Mutations in a minibinder against RlpA

The target was the probable endolytic peptidoglycan transglycosylase RlpA.

Target sequence: MRYCLLLLSIFLFLQVDAQGDTTALDSTALDGSTRIKTGMATYYHRKFEGKRTTSGAKYRRSKLTAAHRSLPFGTIVTVTNVETGKSVDVEINDRGPFTKRYIIDVSEQAAKDLGFFRKGQSKVKISYDKSS

Starting binder sequence: RLEDFTDEELRNFLAFAEHLLRGAREYIREHGDDPEDPEMLRNFREMERTYIDYMREIRRELRRR

Co-folded model of the target and the binder:
Amino acid sequence: MRYCLLLLSIFLFLQVDAQGDTTALDSTALDGSTRIKTGMATYYHRKFEGKRTTSGAKYRRSKLTAAHRSLPFGTIVTVTNVETGKSVDVEINDRGPFTKRYIIDVSEQAAKDLGFFRKGQSKVKISYDKSS
Amino acid sequence: RLEDFTDEELRNFLAFAEHLLRGAREYIREHGDDPEDPEMLRNFREMERTYIDYMREIRRELRRR
Repeated sequence: MRYCLLLLSIFLFLQVDAQGDTTALDSTALDGSTRIKTGMATYYHRKFEGKRTTSGAKYRRSKLTAAHRSLPFGTIVTVTNVETGKSVDVEINDRGPFTKRYIIDVSEQAAKDLGFFRKGQSKVKISYDKSS
Repeated sequence: RLEDFTDEELRNFLAFAEHLLRGAREYIREHGDDPEDPEMLRNFREMERTYIDYMREIRRELRRR
């Protein structure tokens, strides 16, 4: 039984979060229940319409859903595009992306709502409650 | 339609497709001989094929211009 536990990657969080920036130091620990992560987002290719996700649900371009490497299915994540300031809530129903640079793949509709559909990718901030 | 995008937009699509394809291939290489989660492996093989085909389409469109 082997799982990639994001919780054990605390070292990566500390190394990535620049030295000396006091405002960035409390991005994940402000209230103990809300987590905030920053990284790159992409969106699903249109060919995935109707394909089964790892949760068993079918992917729909028009629904506000996303893939995340480890968050429980059904988790509601607020995604904010740091370039446009736009936000959208998505439901986690799939696994991925499995590369280190990308933290979330959103539906096509979410990418449009976030304002990065034509760019293909964007830097985002995601926030979610761990145990609210 | 790919033809509705600029060359720069198409190159951006190509770059992120290459990134996602690389991730899918890493998963398949590391877990392809392990039957513990056959459905997940099948999903990643489908992802690999999808992005290979997508990148081929993007490159074809760029060559046409």

Each variant's structure and change in binding were computed, not measured.

The first variant combined F5Q, in a binder loop, with Y54F in helix 2. Its parent, the starting design, had no reliable placement on the target, so neither old residue had assignable contacts. If these mutations were made, the prediction suggested, binding would probably be compromised. The variant had no reliable placement either, so contacts could not say whether losing the ring of Phe5 or the hydroxyl of Tyr54 mattered.

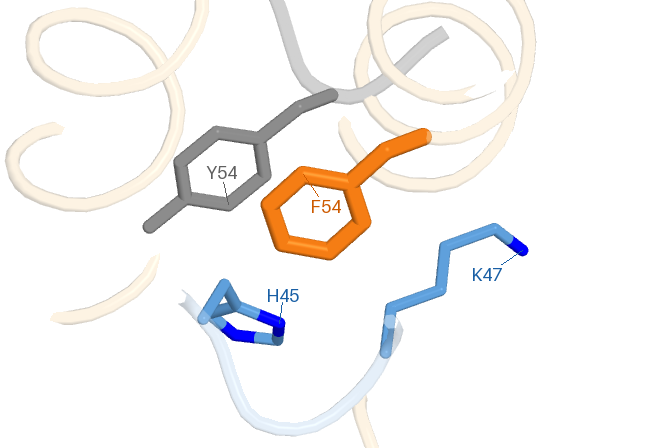
Y54F with target His45 and Lys47, showing the old side chain in gray, the new one in orange and target residues in blue. Only one of the repeated predictions is pictured each time, with dashes for its possible hydrogen bonds; a bond that most other predictions lack is treated as absent in the text.

Next came E9D and F16Y in helix 1 with T50F in helix 2, all at positions without known partners. The predicted call was reduced binding. The mutations shortened an acid, added a hydroxyl and replaced a small polar side chain with a ring, but no dependable structure emerged to explain the result.

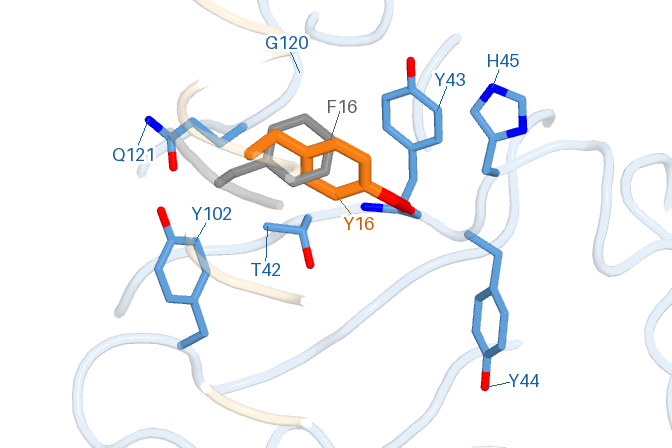
F16Y with target residues including Thr42, Tyr102, Gly120 and Gln121.

E9L alone replaced the binder's Glu9, whose contacts were undefined, with a hydrophobic residue. Predicted binding under this mutation was impaired. Leu9 could not be placed on the target. Since leucine generally suits helices, the lost charge was a more plausible cause than a disturbed helix 1.

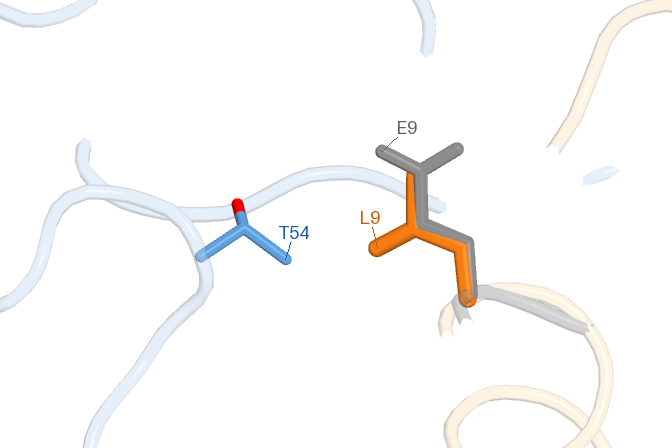
E9L with target Thr54, the old binder laid onto the new pose.

F5W, E9D and T50W revisited the same loop and helix positions, still without known partners. Carrying them, the binder was predicted to bind worse than the parent. Tryptophan needs considerable room, but the binding arrangement remained uncertain and gave no way to separate bulk from the shortened acid. The starting design stayed the parent.

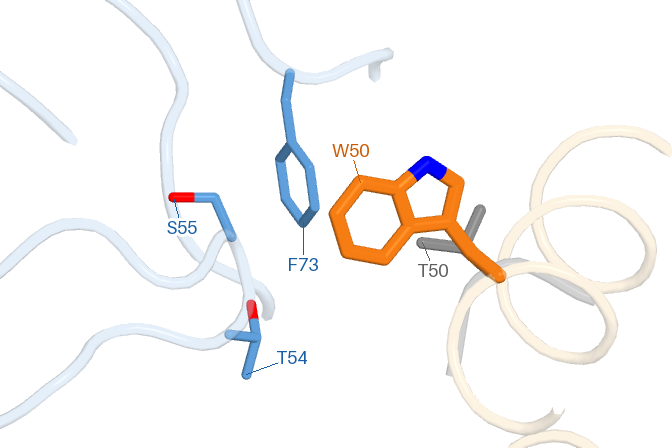
T50W with target Thr54, Ser55 and Phe73, the old binder laid onto the new pose.

H19I exchanged a polar ring in helix 1, again with no assignable contacts, for a branched hydrocarbon. The change seemed to help predicted binding, and this variant became the parent. The binder now had a defined position, with its Ile19 against target Arg101 and Tyr102. The aliphatic stem of arginine and the ring of tyrosine both offer nonpolar surface, which probably suited isoleucine better than histidine.

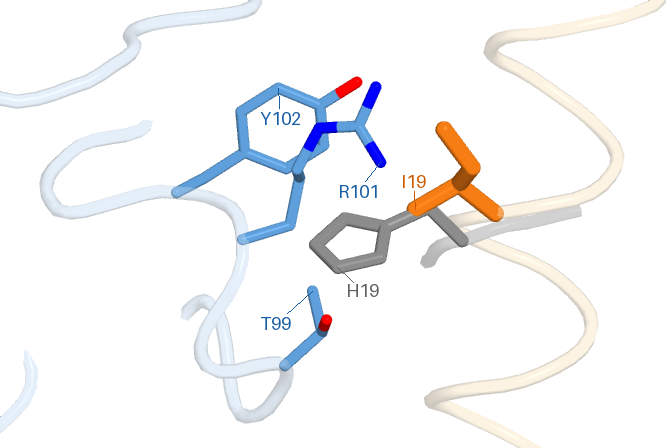
H19I with target Thr99, Arg101 and Tyr102.

D4F, E9N and L20V altered the binder's loop and helix 1. In the parent, Asp4 made a backbone hydrogen bond to target Arg118, Glu9 lay against that arginine in a salt bridge, and Leu20 touched target Thr42 and Tyr102. Set against the parent, the variant was predicted to bind far more weakly. It had no trustworthy placement. Asparagine cannot form a salt bridge and valine has less reach than leucine, so either could have contributed, as could the new ring in the loop.

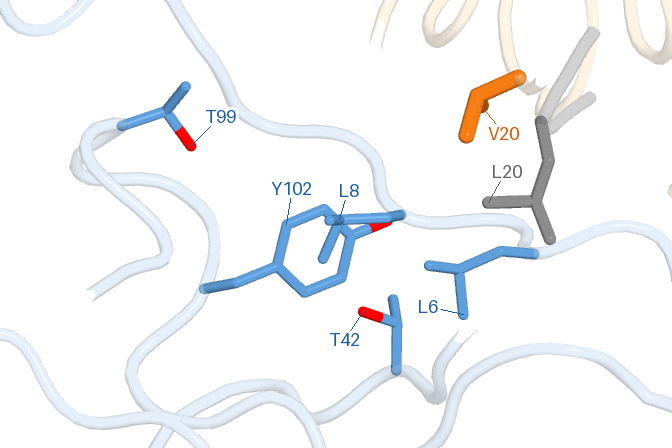
L20V with target residues including Thr42, Thr99 and Tyr102.

F16Y on its own added a hydroxyl to the binder's Phe16, which rested on target Gly120. If this mutation were made in this parent, binding would be expected to suffer. The complex again became uncertain. Glycine lets a ring approach the backbone closely, and the hydroxyl may have been awkward in this particular parent's fit, although no contacts confirmed that.

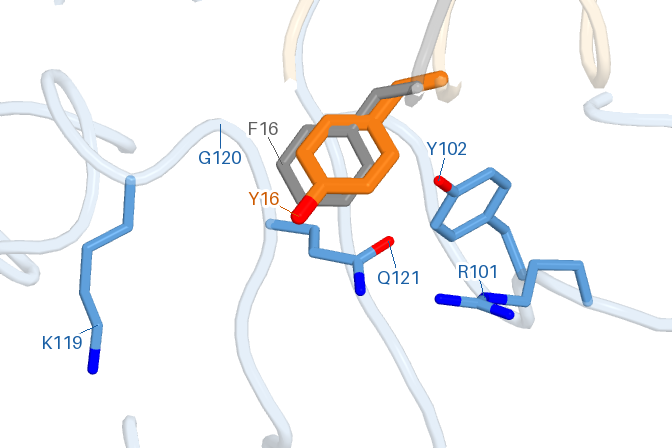
F16Y with target Arg101, Tyr102, Lys119, Gly120 and Gln121.

F16Y was then paired with Y51F in helix 2. Binder Phe16 had touched target Gly120, while binder Tyr51 had leaned on target His45 and Phe48. The predicted call was greatly reduced binding, and the H19I design remained the parent. No new contacts could be assigned. The drop was larger than with F16Y alone, suggesting that the hydroxyl of Tyr51 was useful here, perhaps through hydrogen bonding.

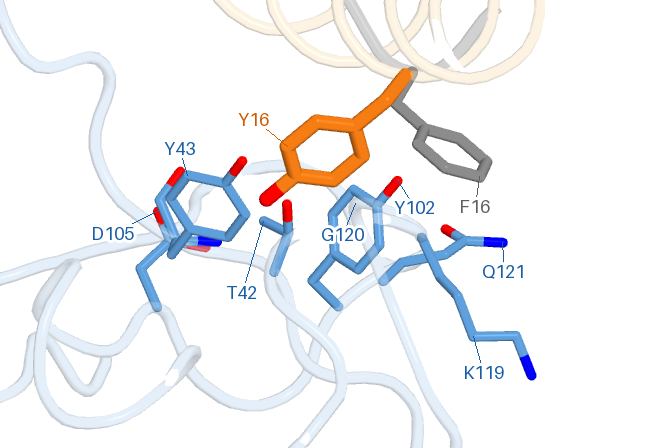
F16Y with target residues including Tyr102, Gly120 and Gln121, the variant laid onto the earlier design's pose.

Another variant combined F16V with M40I and F44A in helix 2. In the parent, Phe16 met target Gly120, Met40 met target Thr54 and Phe98, and Phe44 also met Phe98. Predicted binding under these mutations was greatly improved, and all three passed into the new parent.

Val16 now touched target Thr42 and Gln121, Ile40 lay against target Arg95 and Phe98, and Ala44 kept the Phe98 contact. Binder Glu39 gained a salt bridge to target Arg52, and binder Arg42 hydrogen-bonded to the backbone of Arg52, though this brought two positive charges close. Trimming the side chains around Phe98 may have let helix 2 settle more snugly, but no mutation could be credited individually.

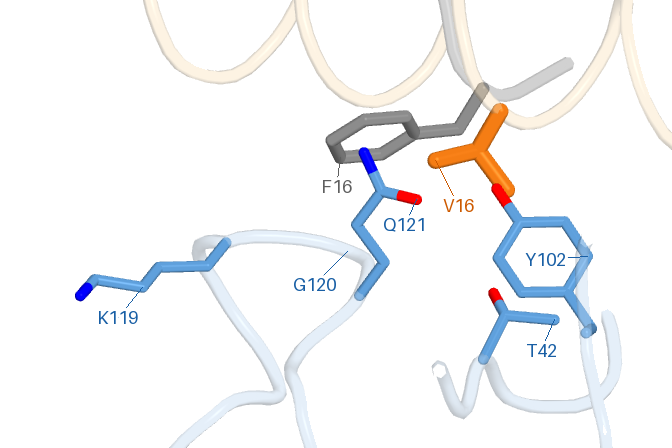
F16V with target Thr42, Tyr102, Lys119, Gly120 and Gln121.

I19V and I40R replaced two binder isoleucines. Ile19 had contacted target Thr99, Arg101 and Tyr102, and Ile40 had contacted target Arg95 and Phe98. Carrying both mutations, the binder was predicted to bind much like the parent, which was kept. Both new residues retained those partners, and binder Val16 also reached target Gly120. Valine apparently supplied enough nonpolar surface, and the stem of arginine may have stood in for isoleucine.

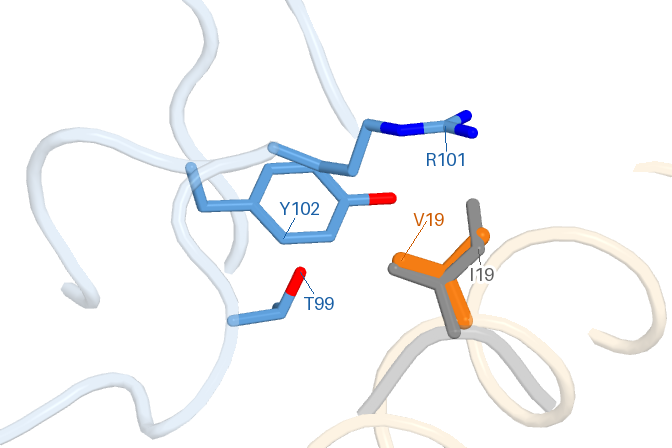
I19V with target Thr99, Arg101 and Tyr102.

E39Q and N43Q altered polar residues in helix 2, where Glu39 formed the salt bridge with target Arg52 and Asn43 hydrogen-bonded to target Asp94. The change seemed to do little to predicted binding, and the parent stayed. Gln39 only grazed target Thr54, and binder Arg42 lost both its hydrogen bond and its charge proximity to Arg52. Gln43 kept the bond to Asp94 and added contact with target Phe98. Either the Arg52 interactions contributed little or the gains offset the losses.

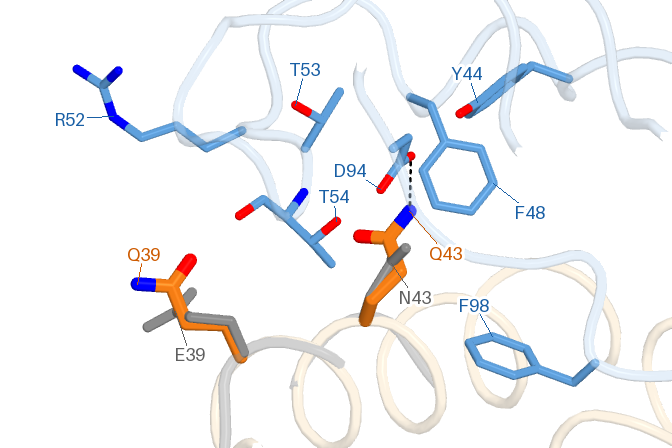
N43Q and E39Q with target residues including Arg52, Thr54, Asp94 and Phe98.

V16F restored the ring in helix 1, and M47K put a charge in helix 2. Val16 had touched target Thr42 and Gln121, and Met47 had touched target Phe48 and Phe98. Compared with the parent, this variant was predicted to bind tighter, and it became the parent in turn.

Phe16 lay on target Gly120 and Gln121. Lys47 stayed against Phe48 while making a salt bridge to target Asp94 and a hydrogen bond to the backbone of target Arg95. Binder Thr50 gained contact with target Lys51, and binder Asp53 and Glu57 with the target's own Lys47. Meanwhile, binder Glu46 left Phe48, and binder Tyr51 lost a hydrogen bond to the backbone of target His45. Lysine plausibly suited this site by offering a hydrocarbon stem to the ring and a charged tip to the acid, although its effect was not separated from that of V16F.

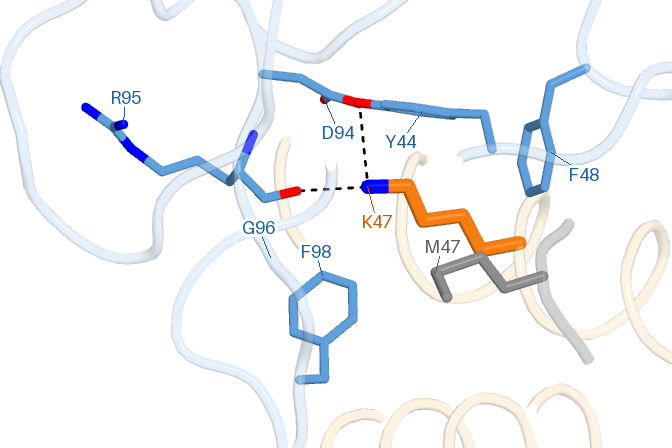
M47K with target residues including Phe48, Asp94, Arg95 and Phe98.

F16Y was next combined with R42E. Binder Phe16 had rested on target Gly120 and Gln121, while binder Arg42 had lain against target Arg52 and bonded to its backbone. If these mutations were made, predicted binding would be essentially untouched, so the parent was retained. Tyr16 kept both partners, Glu42 found no lasting contact, and binder Glu39 stopped touching target Thr54. Reversing the charge removed a possible repulsion but produced no salt bridge, which may explain the lack of gain.

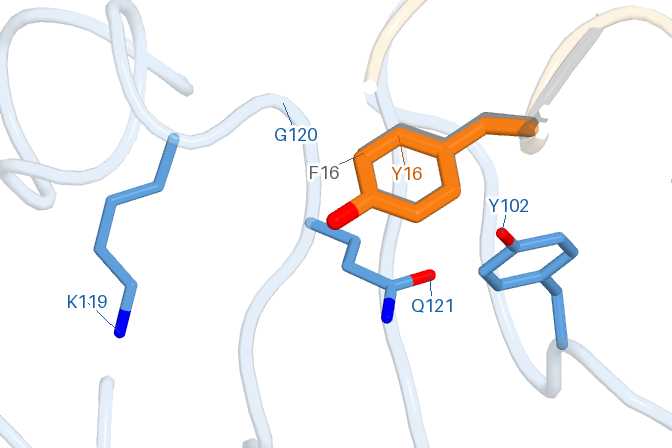
F16Y with target Tyr102, Lys119, Gly120 and Gln121.

F16Y was also examined alone in this parent, at the same ring facing target Gly120 and Gln121. The predicted call was no appreciable effect on binding, and the parent was unchanged. Tyr16 held both contacts. The same mutation had hurt earlier, so its cost appeared to depend on the rest of the binder; a better-anchored helix 2 may have made the hydroxyl tolerable.

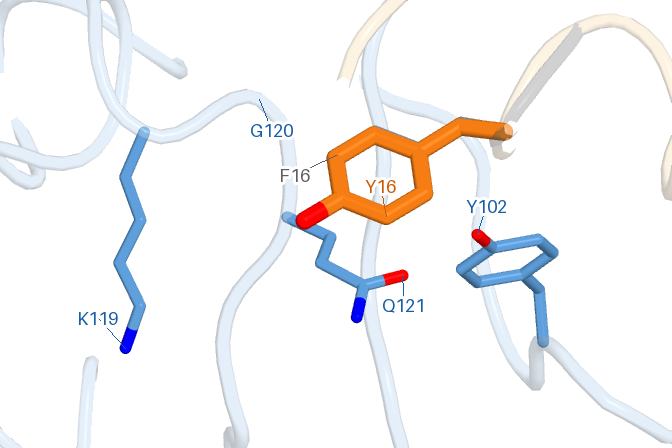
F16Y alone, with target Tyr102, Lys119, Gly120 and Gln121.

G23H and Y27L in helix 1 came together with E57Y in helix 2. Gly23 had just brushed target Phe98 and Thr99, Tyr27 had rested against Phe98, and Glu57 had touched target Lys47. Predicted binding under these mutations was severely impaired, and they were not carried forward. The binder could no longer be placed reliably. Histidine may have crowded the space left by glycine, leucine may have missed the aromatic contact, or removing an acid near a lysine may have been costly.

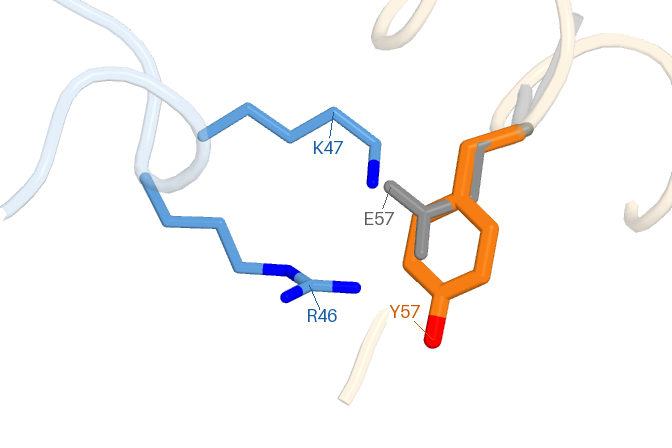
E57Y with target Arg46 and Lys47, the variant laid onto the earlier design's pose.

R42G removed the helix 2 side chain that lay against target Arg52 and hydrogen-bonded to its backbone. The change seemed to do next to nothing to predicted binding, and the parent stood. Gly42 had no persistent partner, and binder Glu39 again lost contact with target Thr54. As with R42E, the arginine appeared dispensable, perhaps because charge repulsion had offset its favorable contacts.

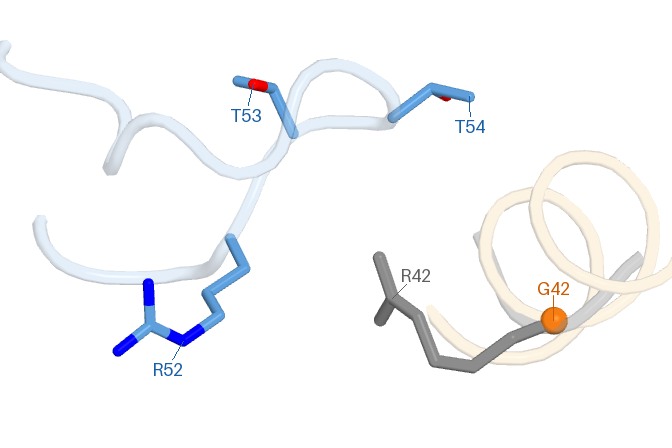
R42G with target Arg52, Thr53 and Thr54.

The best design overall was the variant produced by V16F and M47K. It differed from the start by H19I, M40I, F44A and M47K, had a confidently modelled interface, and was predicted to bind far better.

Final binder sequence: RLEDFTDEELRNFLAFAEILLRGAREYIREHGDDPEDPEILRNAREKERTYIDYMREIRRELRRR

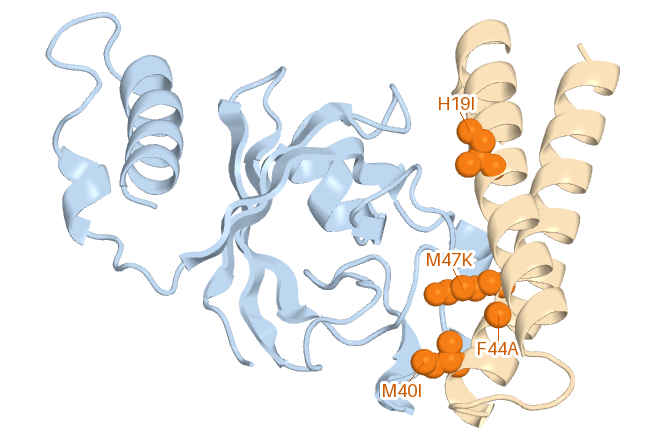
The whole final complex, with the target in pale blue, the binder in pale orange and side chains that differ from the start as orange spheres.

Along helix 1, the predictions favored largely nonpolar side chains against the target's loops. The clearest case was position 19, where isoleucine beat histidine beside target Arg101 and Tyr102, and valine appeared acceptable. Binder Leu20 shared Tyr102, Tyr27 met target Phe98, and Phe13 and Phe16 covered target Gly120. Position 16 also accommodated valine or tyrosine in some settings. Binder Asp4, Phe5 and Glu9 gathered around target Arg118, and every variant that replaced Glu9 fared worse.

Along helix 2, the predictions favored Ile40 and a small Ala44 against target Phe98, an amide at position 43 and a lysine at position 47 for target Asp94, and Tyr51 and Tyr54 against target His45. These preferences came from combined mutations, so their individual weights remained uncertain. Binder positions 39 and 42 were tolerant despite their contacts with target Arg52, and position 40 also accepted arginine. The changes to avoid were removing the acid at position 9 and, on the less direct evidence of combinations, shortening Leu20, enlarging Gly23, or replacing Phe5, Glu57 or the interface tyrosines.